User: The target is the bacterial PTS system L-ascorbate-specific transporter subunit IIB, possibly one domain of it. Where does this 89-residue minibinder sit?

Target: MTVRILAVCGNGQGSSMIMKMKVDQFLTQSNIDHTVNSCAVGEYKSELNGADIIIASTHIAGEITVSGNKHVVGGA

Starting binder: MSEEVKKNIEKAIDSLEEQLKETNSANAKRMKKILSKLKSYLKSGKDFKKEAIEALIEELEEIEEEEDEEDEDVIIFMLIFLAVIAILL

Predicted structure:
Amino acid sequence: MTVRILAVCGNGQGSSMIMKMKVDQFLTQSNIDHTVNSCAVGEYKSELNGADIIIASTHIAGEITVSGNKHVVGGA
Amino acid sequence: MSEEVKKNIEKAIDSLEEQLKETNSANAKRMKKILSKLKSYLKSGKDFKKEAIEALIEELEEIEEEEDEEDEDVIIFMLIFLAVIAILL
């Protein structure tokens, strides 16, 4: 089973890109099949169907609503 | 869950525990307890239940709400890791 990760990026997020890279390395080293895609904050709703885990910054994560077996992960 | 996946999860837990040793926040102890519970599930030899993993996610989300930005990266890694486990179950 492949875990599908969507990173929702806002403006000027250097630390978010580093986080995405670290998550990718961690899952690869753990031999977990995964994909990582990214999108702009205005486009995430159309991308939700293809994602199991959504990663976003604190303020963006609080605005994302998901249903079913999906998880939103955000910084405080 | 296969033994290969369990072994990889144990390695990931050890890596997260090492990262927590470098973090001296008050919440590091609470985060280590969450990892210890997950490790205990692995050692028990029974399969992970999704409900148990989601309970750990809820505990970690409470820490995130209380935490400042100092520990944010580690908390996010742990949340992603727990979410991955929940999806694999």
């Amino acid at each position: 089973m492949t875990v599908r990760i969507l990173a929702v990026c806002g403006n000027g997020q250097g630390s978010s890109m580093i986080m995405k890279m670290k998550v990718d390395q961690f899952l690869t080293q753990s031999n977990i099949d995964h994909t990582v895609n990214s999108c702009a904050v205005g486009e995430y709703k159309s991308e939700l169907n293809g994602a199991d885990i959504i990663i976003a910054s604190t303020h963006i994560a609080g605005e994302i609503t998901v249903s079913g077996n999906k998880h939103v992960v955000g910084g405080a | 869950m296969s033994e290969e996946v369990k072994k990889n999860i144990e390695k990931a837990i050890d890596s997260l525990e090492e990262q927590l040793k470098e973090t001296n926040s008050a919440n590091a102890k609470r985060m280590k307890k969450i990892l210890s519970k997950l490790k205990s599930y692995l050692k028990s030899g029974k399969d992970f239940k999704k409900e148990a993993i989601e309970a750990l996610i809820e505990e970690l989300e409470e820490i995130e709400e209380e935490e400042d930005e100092e520990d944010e990266d580690v908390i996010i890694f742990m949340l992603i890791f727990l979410a991955v486990i929940a999806i694999l179950l």

Advisor: It covers a largely hydrophobic surface where a target helix, carrying Met19, Val23 and Phe26, meets strands carrying Ile53, Ile55 and Val73. The binder's helix 4 makes most contacts, with helix 1 alongside. All structures and outcomes here are computed predictions, untested by experiment.

User: Call the best design so far the template. What does Ala12Gly do to it?

Advisor: Ala12, in helix 1, rests against the target's Phe26. The change is predicted to be harmless, and the template stays. Glycine only grazes the ring, suggesting that the methyl group contributes little.

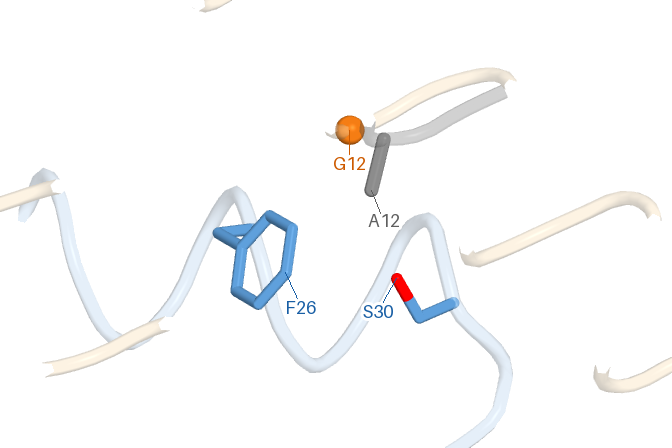
Ala12Gly near target Phe26 and Ser30, with the old side chain gray, the new orange and target residues blue. Each close-up shows one of several predicted models, with close polar atoms joined by dashes; the text counts only contacts that most of the models share.

User: And Glu64Ile?

Advisor: Glu64, in helix 3, touches the target's Ala76. Predicted binding is about the same, so the change is dropped. Isoleucine just brushes target Gly74, and this position seems peripheral.

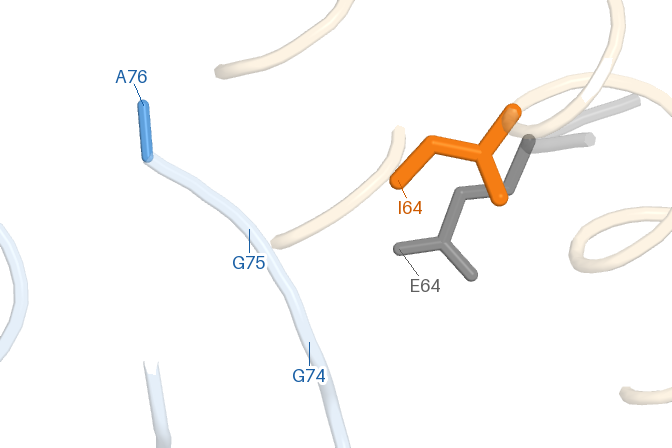
Glu64Ile beside target Gly74, Gly75 and Ala76.

User: What about Ile76Val + Leu79Gln, in helix 4?

Advisor: Both original residues touch the target's Val73, and Ile76 also meets its Met19 and Gly75. The predicted effect is neutral, leaving the template unchanged. Valine loses Val73, while glutamine still reaches it.

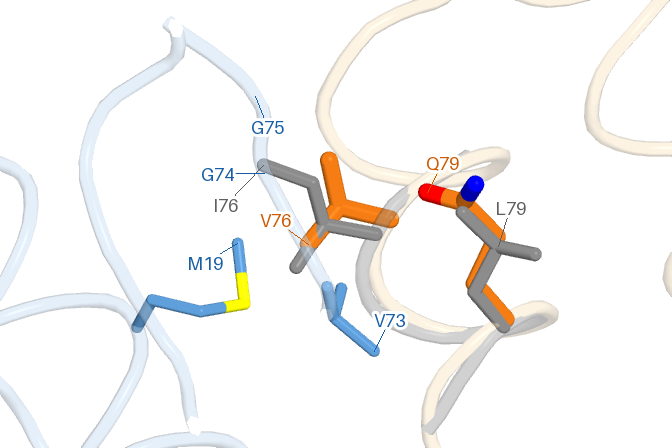
Ile76Val + Leu79Gln with target Met19, Val73, Gly74 and Gly75.

User: How does Asn8Asp + Lys50Arg + Ile80Val fare?

Advisor: Asn8 hydrogen-bonds to the backbone of target Ser30, and Lys50 to target Asn69. Ile80 lies against the target's Val23, Ile55 and Val73. This variant is predicted to bind about as tightly and is not kept. Aspartate bonds to target Asn31 instead, arginine retains Asn69, and valine trades Ile55 for target Leu27, plausibly an even exchange.

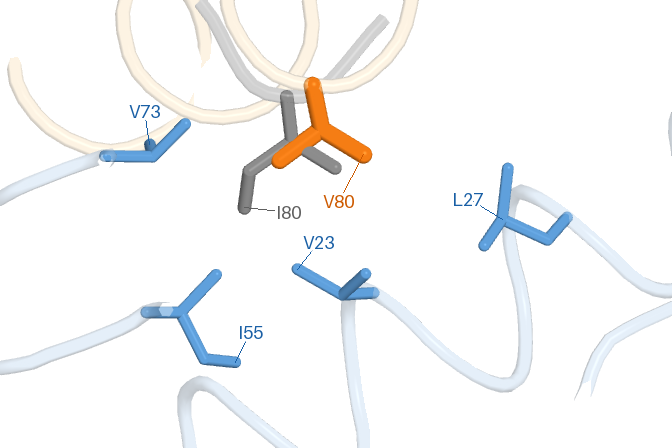
Ile80Val among target Val23, Leu27, Ile55 and Val73.

User: And Glu69Trp + Phe77Tyr?

Advisor: Glu69, in a loop, grazes target Ala76, while Phe77 in helix 4 meets the target's Met19, Lys22 and Val23. The pair is predicted to be harmless, and the template stands. Tryptophan finds no lasting partner, tyrosine shifts to target Phe26, and helix 1 loses contacts with target Phe26 and Ser30. Added bulk here apparently offers no net gain.

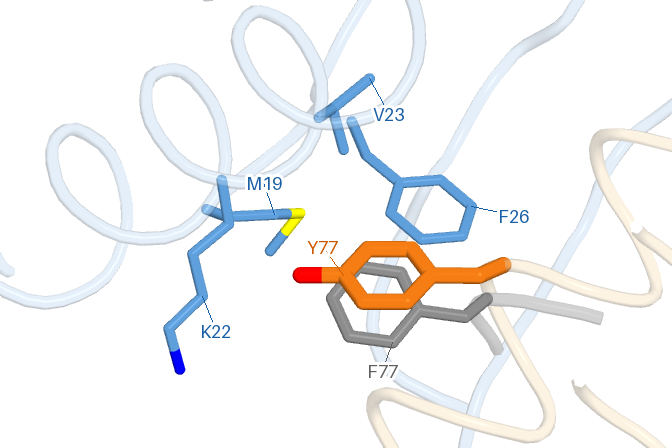
Phe77Tyr with target Met19, Lys22, Val23 and Phe26.

User: What does Ile76Phe do?

Advisor: Ile76 touches the target's Met19, Val73 and Gly75. The variant is predicted to bind more tightly and becomes the template. Phenylalanine keeps those partners and adds target Val23, Ile55 and Gly74. Its ring probably fills a hydrophobic hollow between helix and strands that isoleucine only partly occupies.

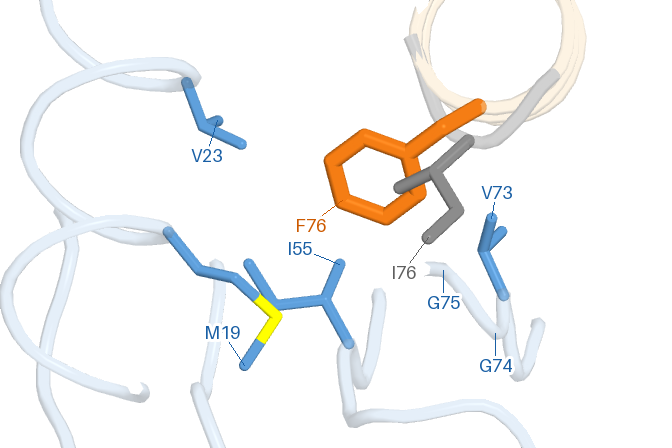
Ile76Phe among target Met19, Val23, Ile55 and Val73.

User: What about Glu72Leu + Ile87Asn?

Advisor: At opposite ends of helix 4, Glu72 now skims target Ala76, and Ile87 contacts the target's Asp52, Ile53 and Asn69. Predicted binding hardly moves, so neither change stays. Leucine has no stable contact and asparagine keeps only Asp52. A new hydrogen bond from binder Glu54 to target His71 may compensate.

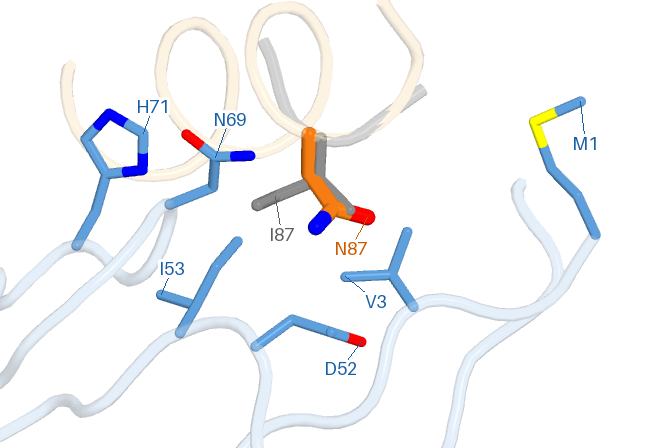
Ile87Asn near target Asp52, Ile53 and Asn69.

User: And Ser15Ile + Ala86Lys?

Advisor: Ser15 in helix 1 scarcely reaches target Gln29, and Ala86 in helix 4 only brushes target His71. Together the changes are predicted to boost binding, and both join the template. Isoleucine settles against the target's Phe26 and Gln29, while lysine lies along His71 and hydrogen-bonds to it. Both longer side chains seem to close gaps, though their contributions cannot be separated.

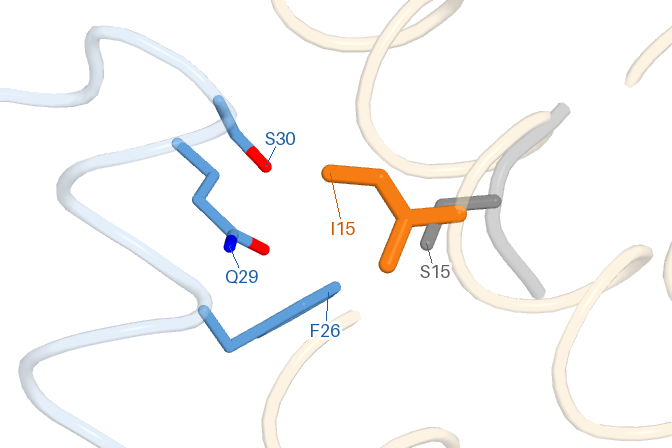
Ser15Ile with target Phe26, Gln29 and Ser30.

User: How about Leu79Lys + Ile87Val?

Advisor: Leu79 touches target Val73, and Ile87 the target's Asp52 and Ile53. The predicted effect is positive, making this the template. Those contacts survive, lysine adds a hydrogen bond to the backbone of target Gly74, and valine gains target Val3. Either could explain it, since lysine combines a greasy stem with a polar tip and valine may fit more comfortably.

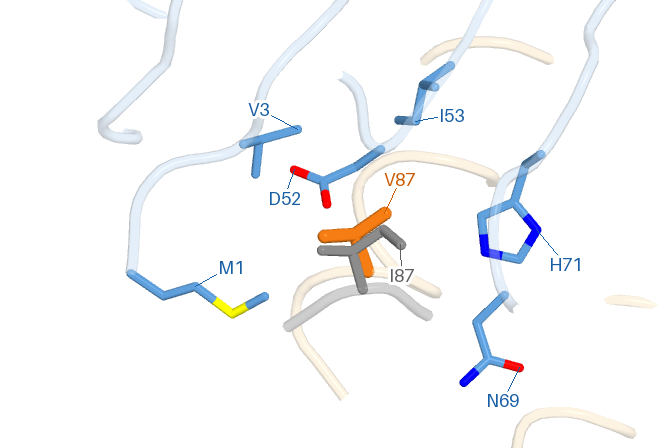
Ile87Val near target Val3, Asp52 and Ile53.

User: What happens with Phe77Leu?

Advisor: Phe77 currently spans the target's Met19, Lys22, Val23 and Phe26. The change is predicted to be helpful and is carried forward. Leucine retains only Phe26, so its own contacts don't explain the gain. It may let its neighbors settle, because binder Asp73 regains a salt bridge to target Lys22, and binder Phe76 again reaches target Ile55.

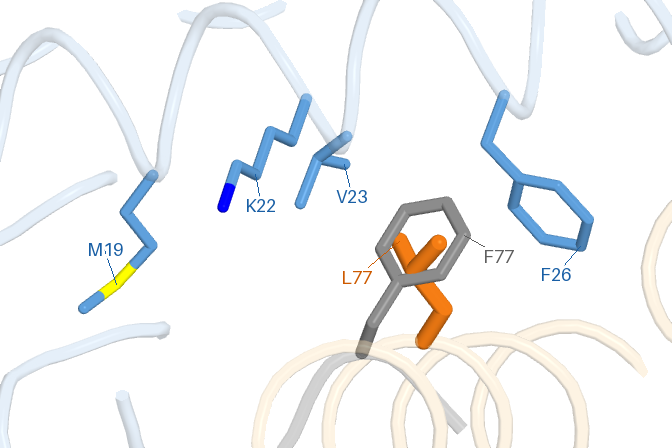
Phe77Leu with target Met19, Lys22, Val23 and Phe26.

User: And Asn8Ser + Glu10Val, in helix 1?

Advisor: Asn8 now touches target Asn31 and bonds to its backbone, whereas Glu10 has no regular partner. The predicted effect is neutral, and the template stays. Serine bonds to the backbone of target Ser30 and Asn31, apparently an adequate substitute, and valine remains off the interface.

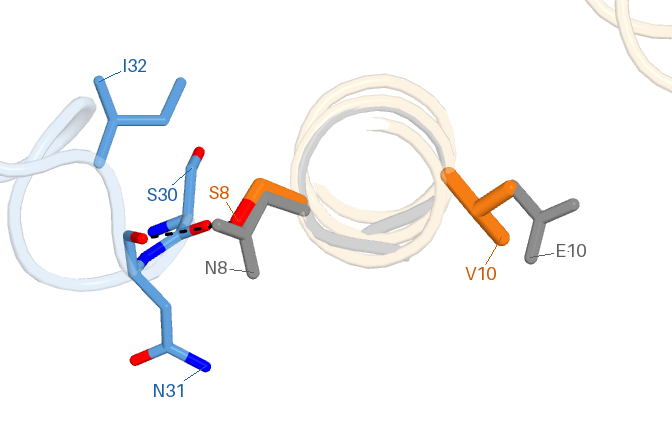
Asn8Ser + Glu10Val with target Ser30, Asn31 and Ile32.

User: What about Val5Asn + Lys49Ser?

Advisor: Neither Val5 in helix 1 nor Lys49 in a loop steadily touches the target. The pair is predicted to be harmless but is not adopted. The replacements also lack partners, which likely explains it.

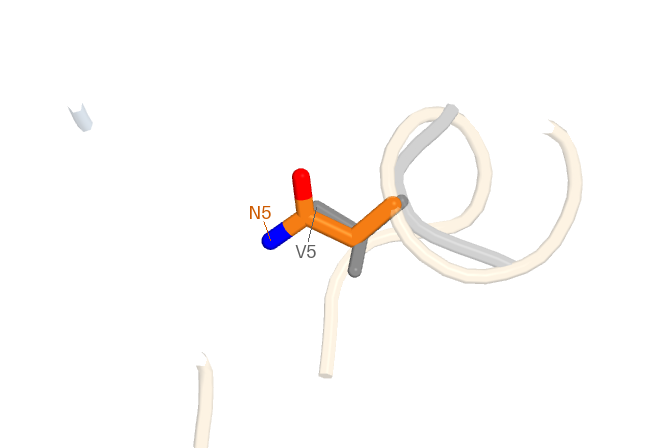
Val5Asn, with no target residue close enough to draw.

User: How does Lys11Arg + Leu16Ile do?

Advisor: In helix 1, Lys11 leans on target Ser30 and Leu16 on target Phe26. Binding is predicted to stay level, so the template holds. These conservative changes preserve both contacts, and arginine's added hydrogen bond to the backbone of target Gln29 brings no evident benefit.

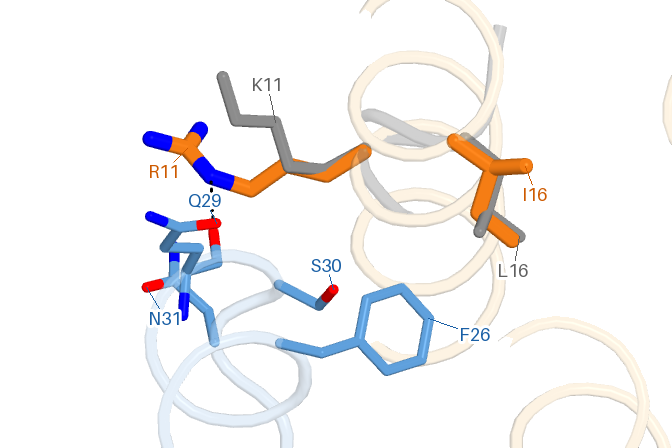
Lys11Arg + Leu16Ile beside target Phe26, Gln29 and Ser30.

User: And Leu88Glu?

Advisor: Leu88, near the end of helix 4, contacts the target's Met1 and Val3. This variant is predicted to bind more weakly and is discarded. Glutamate keeps Met1 but loses Val3, probably because a carboxylate suits this nonpolar patch poorly.

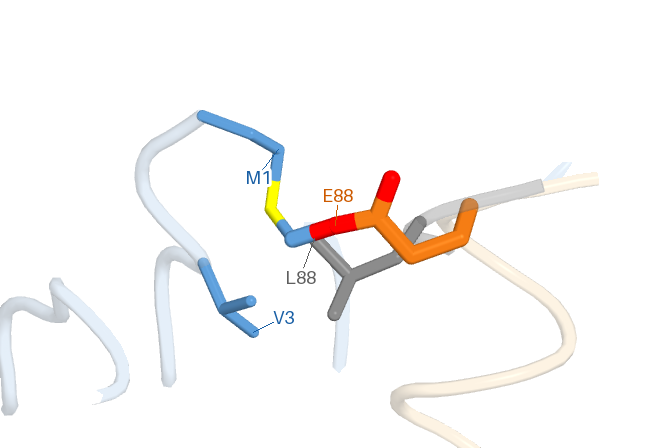
Leu88Glu with target Met1 and Val3.

User: What does Glu4Arg + Asp73Glu + Ile80Val do?

Advisor: Glu4 in helix 1 is off the interface. In helix 4, Asp73 forms a salt bridge with target Lys22, and Ile80 meets the target's Val23, Ile55 and Val73. The combination is predicted to boost binding and becomes the template. Arginine stays unengaged, glutamate keeps the bridge while also lying against Lys22, and valine gives up Ile55. Binder Leu77 gains target Lys22 and Val23, suggesting a closer fit, but no single change can be credited.

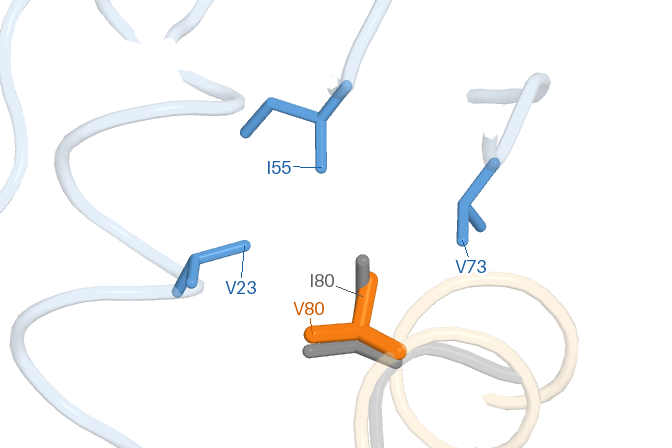
Ile80Val among target Val23, Ile55 and Val73.

User: And Asn24Gly + Lys33Arg?

Advisor: Asn24 in a loop and Lys33 in helix 2 have no lasting target contacts. The predicted effect is neutral, and neither change is retained. The new residues likewise seem too remote to matter.

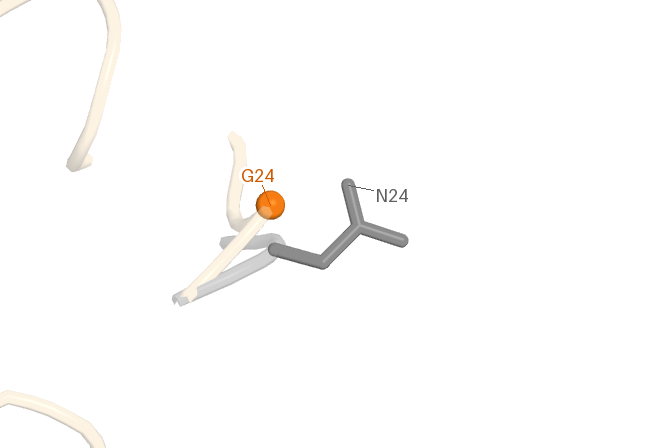
Asn24Gly, with no target residue near enough to show.

User: What about Phe76Asp + Ala83Ser?

Advisor: Phe76 contacts the target's Met19, Val23, Ile55 and Val73 through Gly75. Farther along helix 4, Ala83 meets target Ile53 and His71. The pair is predicted to diminish binding greatly, so the template stays. Aspartate keeps only Met19 and Gly75, and serine only Ile53. Replacing the ring with a charge in a hydrophobic hollow is the likeliest cause, although serine may contribute.

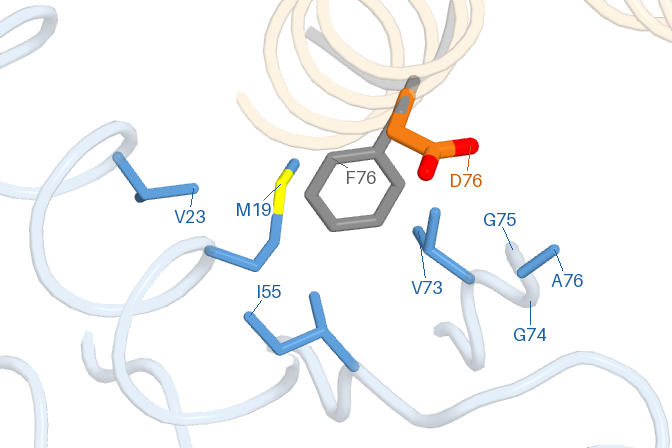
Phe76Asp with target Met19, Val23, Ile55 and Gly75.

User: And Asn8Ser alone?

Advisor: Asn8 still bonds to the backbone of target Asn31. The change is predicted to be harmless, without displacing the template. Serine again bonds to the backbone of target Ser30 and Asn31, so either small polar residue appears to serve.

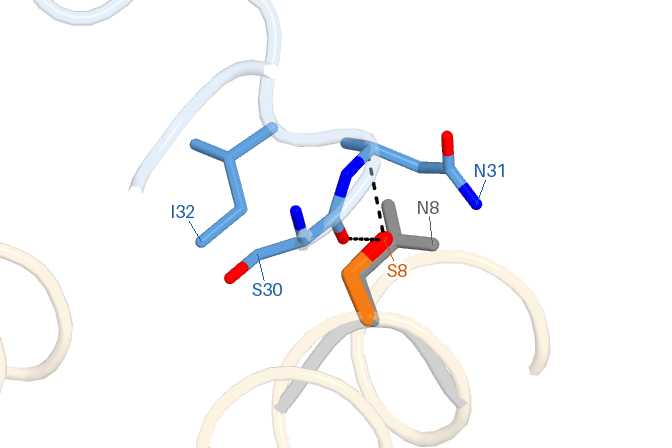
Asn8Ser beside target Ser30, Asn31 and Ile32.

User: How does Ala12Asp + Phe76Met fare?

Advisor: Ala12 touches target Phe26, and Phe76 bridges the target's helix and strands. The predicted effect is negative, and the variant is dropped. Aspartate keeps Phe26 and hydrogen-bonds to target Ser30. Methionine touches the target's Met19, Val23 and Ala76 but loses Ile55 and Val73 through Gly75. Poorer filling of the hollow may be responsible, as may a charge beside Phe26.

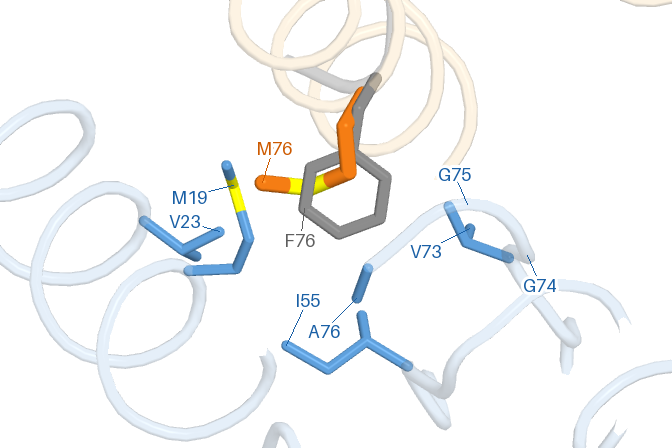
Phe76Met with target Met19, Val23, Ile55 and Ala76.

User: Which design comes out best overall?

Advisor: The one carrying Glu4Arg + Ser15Ile + Asp73Glu + Ile76Phe + Phe77Leu + Leu79Lys + Ile80Val + Ala86Lys + Ile87Val. It is predicted to bind far more tightly than the start, with a confidently modelled interface.

Final binder: MSERVKKNIEKAIDILEEQLKETNSANAKRMKKILSKLKSYLKSGKDFKKEAIEALIEELEEIEEEEDEEDEEVIFLMKVFLAVIKVLL

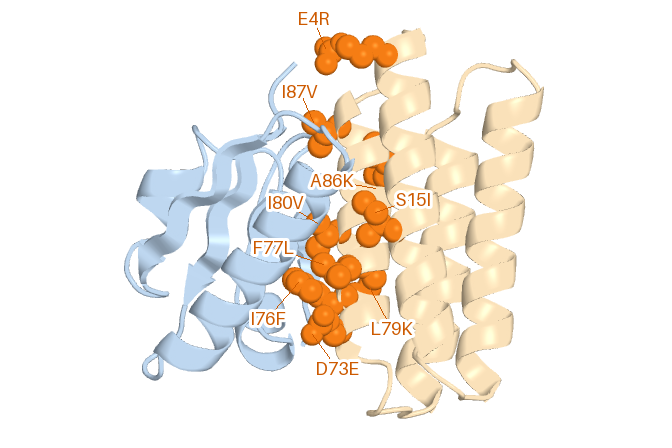
The final complex, with the target pale blue, the binder pale orange and side chains that differ from the start as orange spheres.

User: What does this target want from a binder?

Advisor: The predictions favor a hydrophobic face on helix 4, anchored by phenylalanine at 76 between the target's Met19, Val23, Ile55 and Val73. Bigger is not always better, as leucine is preferred to phenylalanine at 77 and valine suffices at 80. The binder's Ala83, Val84, Val87 and Leu88 extend that face over the strands, while its Ala12, Ile15, Leu16 and Phe81 gather around target Phe26.

At the rim, the favored designs carry long charged side chains, with glutamate at 73 for target Lys22, lysine at 79 for the backbone of target Gly74, and lysine at 86 for target His71. Like Ile15, these are supported only in combination with other changes. Binder position 8 accepts small polar residues.

The predictions argue against glutamate at 88 and, from paired changes, against giving up the ring at 76, especially for aspartate. They favor keeping charges at the edges and the central face nonpolar.